Nanobody substitutions against a Chromobacterium lysozyme inhibitor domain

The target is a C-type lysozyme inhibitor domain-containing protein from Chromobacterium.

Target sequence: MKAWKPALLGAALLGTAMAAVAEPVGEVMHTIKYRCNGSKMVVVEYPKPEQDSSAAIRLNWNNHHYRLTPAKVAQGERYVSQQLIWSLRDEQARLTTRGGRVLAQDCREMQLPASGS

Starting nanobody binder, numbered sequentially along the chain: EVQLVESGGGTVQPGGSLRLSCEVSGTIDDIAYMGWDRQAPGKQRELVATISVAGRTYYADSVKGRFAISRDKDKNTVYLEMNNLKPEDTAVYYCDVTRFGANSDSRKKSWGQGTQVTVSS

The two are predicted to dock like this:
């Protein structure tokens, strides 16, 4: 039985760990939980304002994650993917399909106590 | 070009409250966030709170639960309600406006002159 140890003499192992040092989403993002009509919940990760980023958001709906990108709108904020549209105006939000079917509406940020348990 | 005018600063005892106001005028197209930064002597300017055009809020951990940001859409005015003030909240508070740049990766901030908040003793 031959014991093969690949003696890779290579200080040429470049620091390929550069992909492994990619910053976690939690350091550049902040999470808002929304309570909507019918006790529905939407959880959204937004870029932190401190980061020089206006990139996509990450939306959790029914245990699925979606990446939505900003879209131009006359008032408020709108984020879109191939499947979903997330629209915010006047401290309320709604989630619809691309075809206009409403999945969640009257979504408001959950107000958590200052002293968490 | 925007103009930012802060008011409401002052001196207060620990545990006290203050309400800061910022009136925003001029060219306000493409505003993404309005908010407040602060700078204590010898420290870097830090973000305190922001509010988006849709009313979405963000707070620094050091003020979460004590400060509340709000805006009056009709007046282009942003407020910072500061409760349970502590000596470490002593700083110059700057109103700021953040606009989207030409691409989605750039943002441009403008600040006012600042208003002093001092939490004494």
């Amino acid at each position: 039985m031959k014991a093969w140890k690949p003696a890779l003499l290579g200080a040429a192992l470049l620091g390929t760990a550069m992909a492994a040092v990619a910053e976690p989403v939690g350091e550049v993002m902040h999470t808002i939980k929304y309570r909507c009509n019918g006790s529905k919940m939407v959880v959204v990760e937004y870029p932190k304002p401190e980061q020089d980023s206006s990139a996509a958001i990450r939306l959790n709906w029914n245990n699925h994650h979606y990446r939505l990108t900003p879209a131009k709108v006359a008032q408020g904020e709108r984020y879109v993917s191939q499947q979903l549209i997330w629209s915010l105006r006047d401290e309320q939000a709604r989630l619809t399909t691309r075809g206009g079917r409403v999945l969640a509406q009257d979504c408001r940020e959950m107000q958590l106590p200052a002293s968490g348990s | 070009e925007v103009q930012l005018v802060e008011s409401g600063g002052g001196t207060v005892q620990p545990g006290g409250s203050l309400r800061l106001s910022c009136e925003v005028s001029g060219t306000i197209d493409d505003i993404a966030y309005m908010g407040w930064d602060r700078q204590a002597p010898g420290k870097q300017r830090e973000l305190v709170a922001t509010i988006s055009v849709a009313g979405r809020t963000y707070y620094a951990d050091s003020v979460k639960g004590r400060f509340a940001i709000s805006r009056d859409k009709d007046k282009n005015t942003v407020y910072l309600e500061m409760n349970n003030l502590k000596p470490e909240d002593t700083a110059v508070y700057y109103c700021d406006v953040t606009r989207f740049g030409a691409n989605s990766d750039s943002r441009k901030k403008s600040w006012g002159q600042g208003t002093q908040v001092t939490v004494s003793s």

All structures and binding effects here are computed predictions, not measurements.

1. What does R56H do in the binder's CDR2 loop, where R56 lies against target I32 and Y46 and forms a salt bridge with E77? Result: The modelled interaction gets much weaker, and no reliable pose emerges. Histidine, shorter and mostly neutral, probably cannot replace arginine's reach and charge.

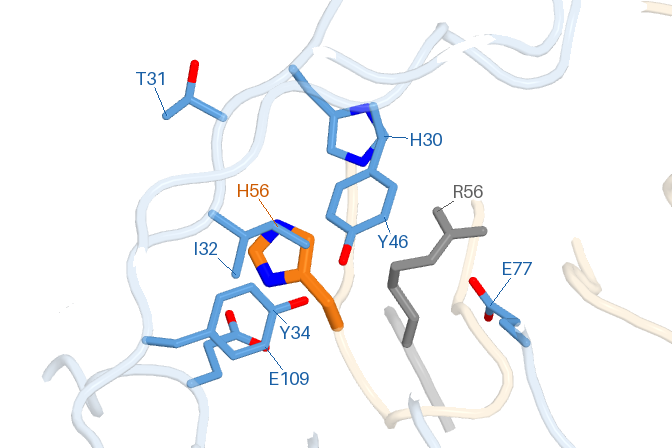
R56H near target I32, Y46 and E77, with the old side chain gray, the new one orange and target residues blue. Here and below, any dashes link polar atoms that lie close in one sampled model; a bond that most other predictions lack is treated as absent in the text.

2. What follows from A54G/Y59V in CDR2, where A54 touches target G76, E77, L88 and the E91 backbone, while Y59 has no steady contact? Result: The modelled interaction gets stronger, making this the reference, the design that subsequent substitutions build on. The G54 backbone hydrogen-bonds to target E77. Binder R56 trades packing on target I32 for E77 and L88, and binder R71 pairs with target E91. Glycine may let the loop settle better, though Y59V could contribute.

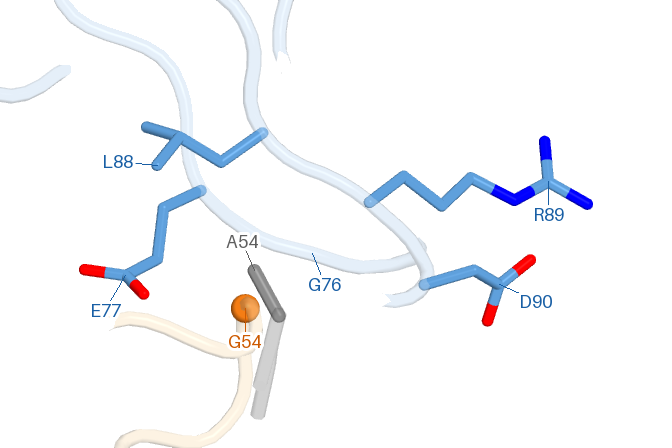
A54G beside target G76, E77 and L88.

3. How does T50K/Y58L fare, given that both original CDR2 residues rest on target P49 and Y58 also meets H30 and K48? Result: The modelled interaction is far weaker, with the binder's placement uncertain. Losing the aromatic ring or adding positive charge near target K48 could be responsible.

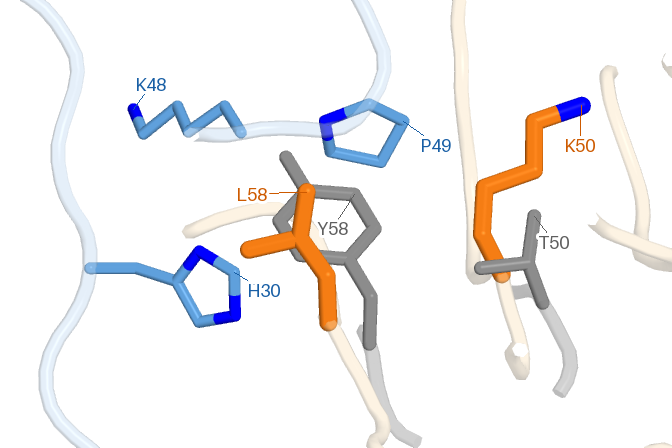
T50K/Y58L with target H30, K48 and P49.

4. What about G55R, at a CDR2 glycine that only grazes target E77, E91 and E109? Result: The modelled interaction weakens sharply. R55 lies against target D90 and E91, while binder R71 loses its salt bridge to E91. Even in acidic surroundings, this part of the loop may need glycine's small size or flexibility.

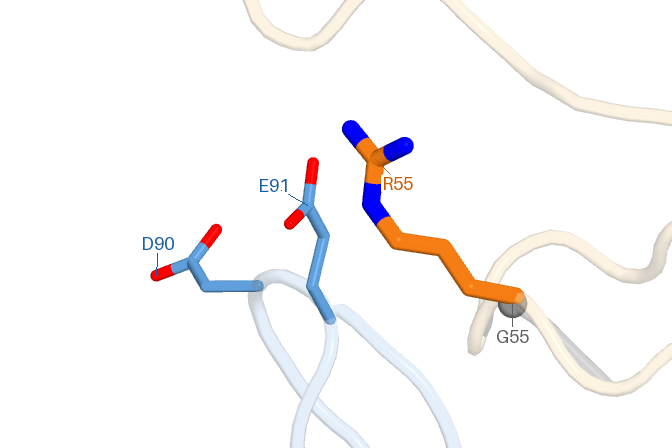
G55R beside target D90 and E91.

5. What happens with Y33H/S52T/R107K, where CDR1's Y33 rests on target P49, CDR2's S52 hydrogen-bonds to target E77, and CDR3's R107 brushes target D52 and S53? Result: A much weaker modelled interaction follows. T52 keeps its bond and K107 gains one to target S53, but H33 has no steady contact, and binder V53 and R56 lose packing on target E77 and L88, respectively. The lost packing may outweigh the added bond.

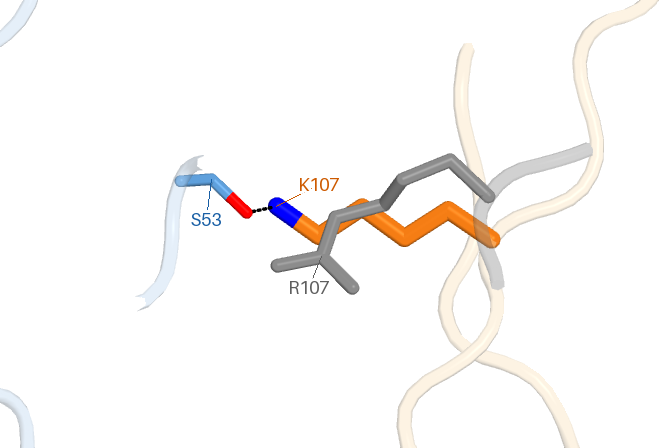
R107K near target S53, with the old binder overlaid on the new pose.

6. How does G54K/Y58E/R107S fare, when G54 bonds to target E77, Y58 lies along target H30, K48 and P49, and R107 skims target D52 and S53? Result: The modelled interaction gets far weaker, without a dependable pose. Crowding at binder position 54 and loss of the ring at 58 are both plausible causes.

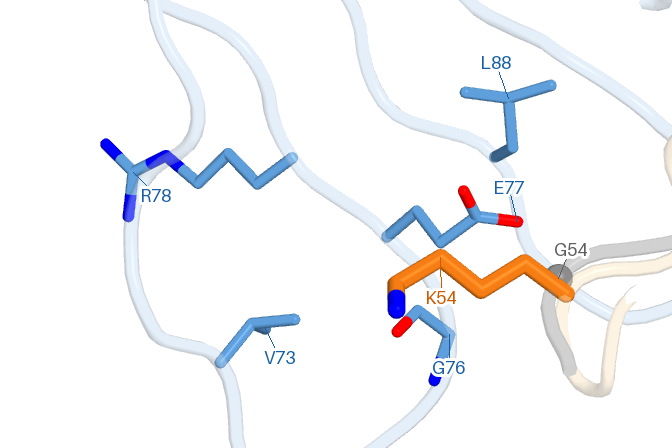
G54K near target G76, E77 and L88, with the variant overlaid on the earlier pose.

7. What comes of D30N/T57R/N103D, where CDR2's T57 touches and hydrogen-bonds to target E109, while CDR1's D30 and CDR3's N103 lack steady contacts? Result: The modelled interaction strengthens, and all three substitutions enter the reference. R57 keeps the backbone bond to target E109 and forms a salt bridge with E91, which binder R71 gives up. That pairing may explain the gain, although this trial does not isolate it.

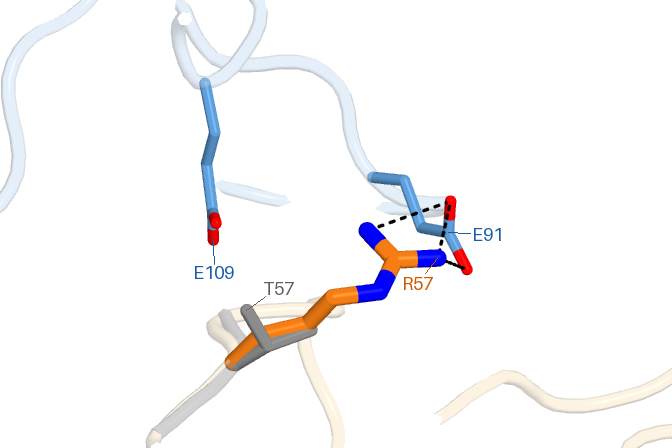
T57R near target E91 and E109, with the old binder overlaid on the new pose.

8. What does I51L/S52T do in CDR2, where I51 lightly touches target E91 and S52 bonds to target E77? Result: The modelled interaction is much weaker. T52 keeps the bond and presses on E77, while binder V53 shifts from target E77 to G76. Threonine's extra methyl may disturb the loop, consistent with trial 5, but neither trial tests it alone.

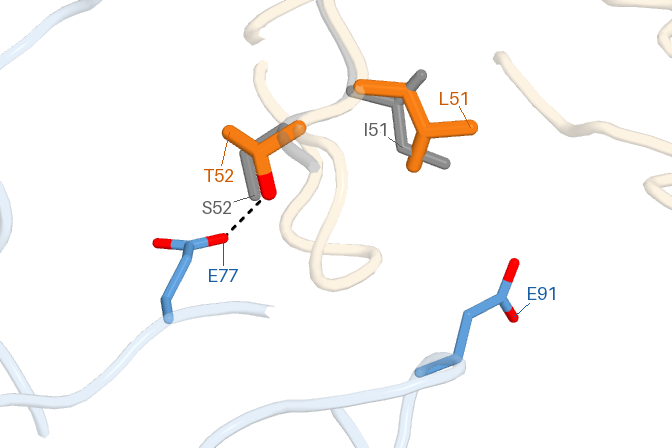
I51L/S52T with target E77 and E91.

9. What about I51P/G54A/R56Y, where I51 grazes target E91, G54 bonds to E77 and E91, and R56 contacts target I32, Y46, E77 and L88? Result: The modelled interaction weakens greatly, leaving no trustworthy pose. The starting binder accommodates A54, so suspicion falls more on the lost arginine salt bridge or proline's backbone constraint.

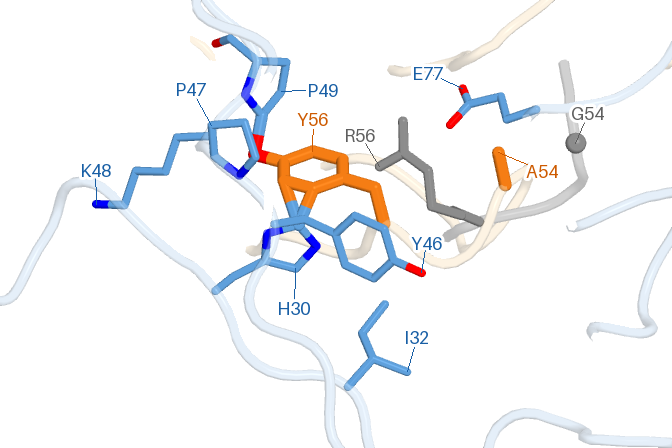
G54A/R56Y with target I32, Y46 and E77.

10. Does anything change with D29S, at a CDR1 residue with no steady target contact? Result: The modelled interaction stays about the same, and the reference is kept. S29 makes no steady contact either. A salt bridge appears between binder K73 and target D90, without evident benefit.

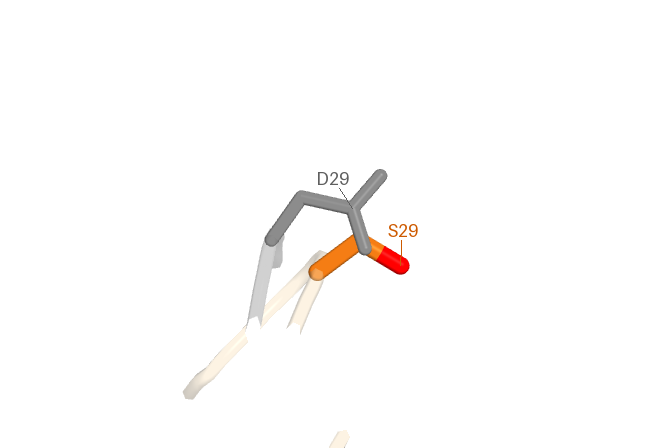
D29S, with no target residue close enough to draw.

11. How does G55F/R56N fare, with G55 skimming target E77, E91 and E109, and R56 pairing with E77 amid target I32, Y46 and L88? Result: The modelled interaction becomes far weaker, and the binder cannot be placed reliably. Both added bulk at 55 and a short, neutral residue at 56 probably hurt, echoing trials 4 and 1.

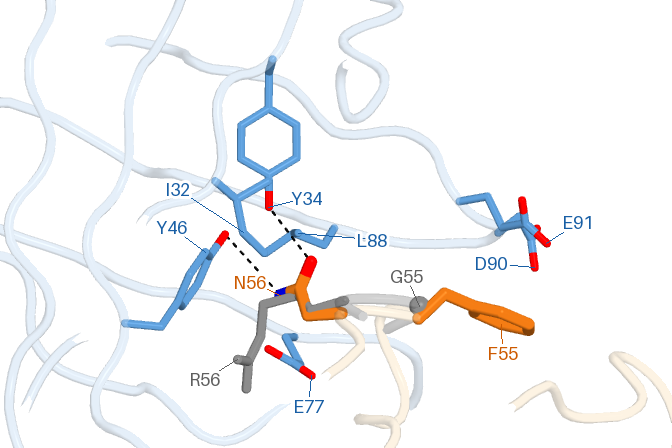
G55F/R56N among target Y46, E77, L88 and E91.

12. What does A32K do at a CDR1 alanine that has no steady target contact? Result: The modelled interaction gets stronger, and K32 joins the reference. It forms a salt bridge with target D52, which binder Y33 now also touches and hydrogen-bonds to. Lysine seems to extend the interface to an acidic loop residue beyond alanine's reach.

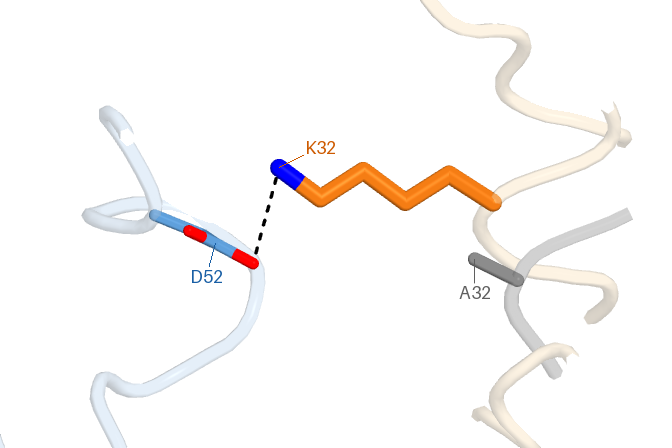
A32K beside target D52.

13. What follows from R57V, where R57 pairs with target E91 and makes a backbone bond to E109? Result: The modelled interaction gets weaker. V57 loses both links and only brushes target H30, I32 and E109. A short, nonpolar side chain appears less suited to this acidic patch.

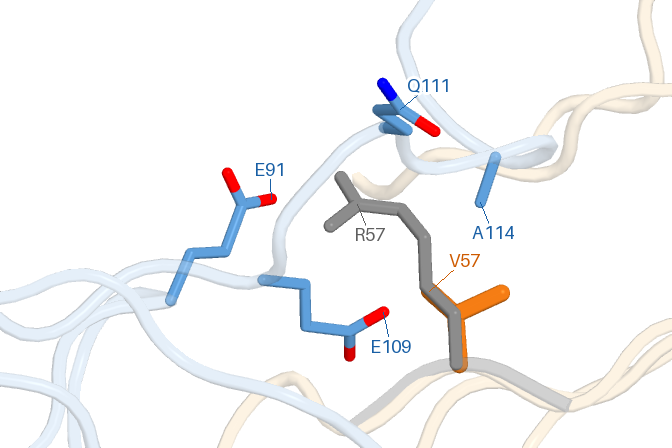
R57V near target E91 and E109.

14. What happens with Y58R/S104L, where Y58 rests on target H30, K48 and P49, and CDR3's S104 has no steady partner? Result: The modelled interaction is much weaker. R58 gains a salt bridge to target E50 but leaves P49 and sits near positively charged K48. Binder framework residue L47 loses target P49 and E50, while L104 just grazes target S54. Repulsion and lost packing probably outweigh the new bridge.

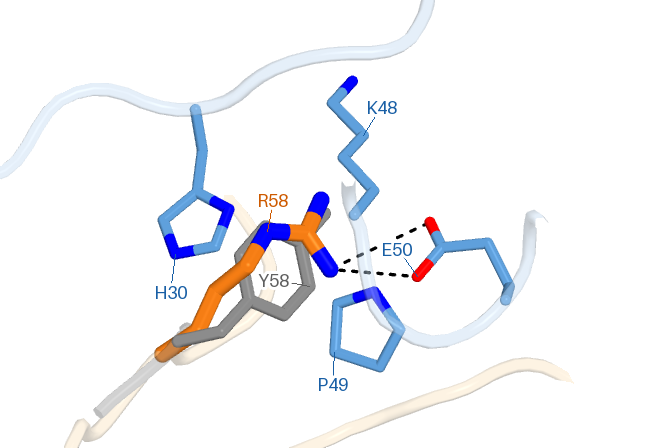
Y58R with target H30, K48, P49 and E50.

15. What about S52P/G54T/G55A, where S52 and G54 bond to target E77, G54 also bonds to E91, and G55 makes only glancing contacts? Result: The modelled interaction weakens sharply, with no convincing pose. Proline removes serine's hydroxyl, and replacing both glycines may strain the loop, but these effects cannot be separated.

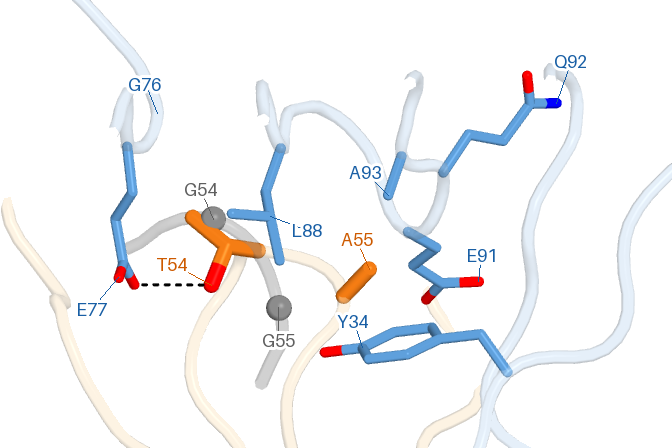
G54T/G55A near target G76, E77, L88 and E91.

16. How does Y33I/R57Y fare, given that Y33 engages target P49 and D52, and R57 engages target E91 and E109? Result: A far weaker modelled interaction follows. I33 has no steady contact, and binder V53 leaves target E77. Y57 touches both target E91 and E109, but offers E91 a hydrogen bond in place of a salt bridge. Losses at either position could be responsible.

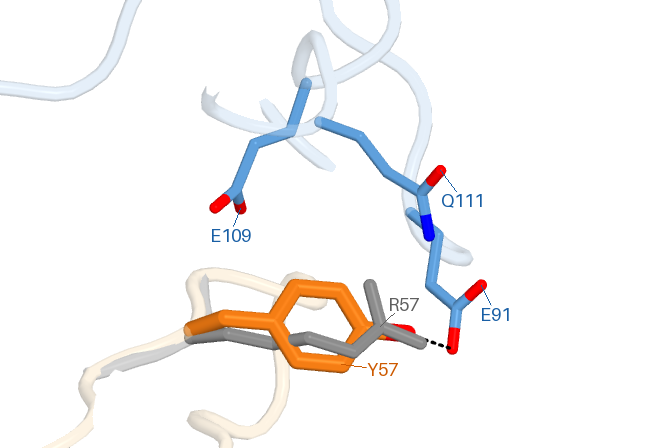
R57Y beside target E91, E109 and Q111.

17. What does R56H/R57Y do to the arginines that pair with target E77 and E91, respectively? Result: The modelled interaction gets much weaker, and the pose is uncertain. Removing both positive charges likely suits this acidic surface poorly, though R56H alone is already costly in trial 1.

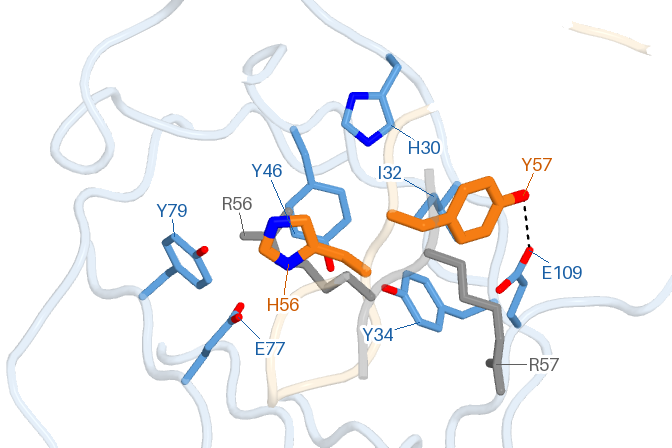
R56H/R57Y with target I32, Y46, E77 and E109.

18. What comes of G54R, where the glycine backbone bonds to target E77 and E91? Result: The modelled interaction weakens greatly, with no reliable placement. A large side chain probably prevents the backbone's close approach, however complementary its charge.

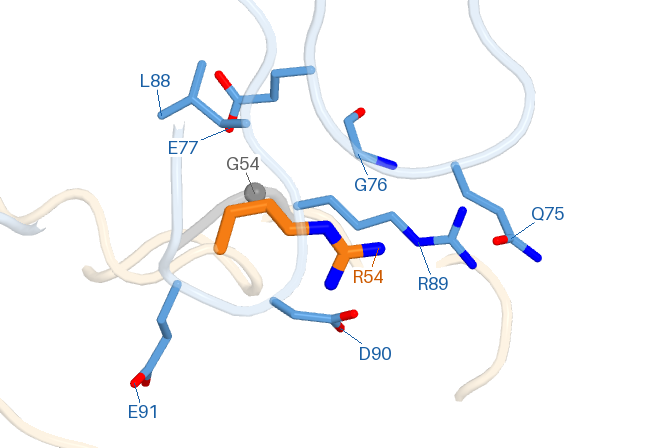
G54R near target G76, E77, L88 and E91.

The best design is the reference from trial 12, carrying D30N/A32K/A54G/T57R/Y59V/N103D. Its modelled interaction is much stronger than the starting binder's, and its interface is predicted with confidence.

Final sequence: EVQLVESGGGTVQPGGSLRLSCEVSGTIDNIKYMGWDRQAPGKQRELVATISVGGRRYVADSVKGRFAISRDKDKNTVYLEMNNLKPEDTAVYYCDVTRFGADSDSRKKSWGQGTQVTVSS

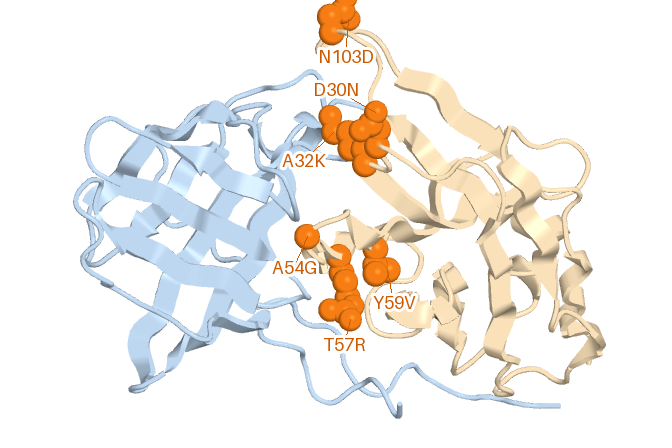
The final complex, with the target pale blue, the binder pale orange and side chains that differ from the start as orange spheres.

What does this target want from a binder? The predictions favor a CDR2 that meets the target's glutamates with long, positive side chains: R56 for target E77, with packing on Y46 and L88, and R57 for target E91. Beside them they favor small residues, with S52 bonding to target E77 and glycines at 54 and 55. Around target P49, they favor packing by binder Y33, L47, T50 and Y58, although the evidence for the tyrosines comes from combined substitutions. Binder K32 adds a charge partner for target D52.

The predictions disfavor bulk at binder positions 54 and 55, even when positively charged, as well as replacing either CDR2 arginine or giving up the tyrosine packing. Positive charge appears to help where it reaches an acidic residue without crowding the loop or approaching target K48.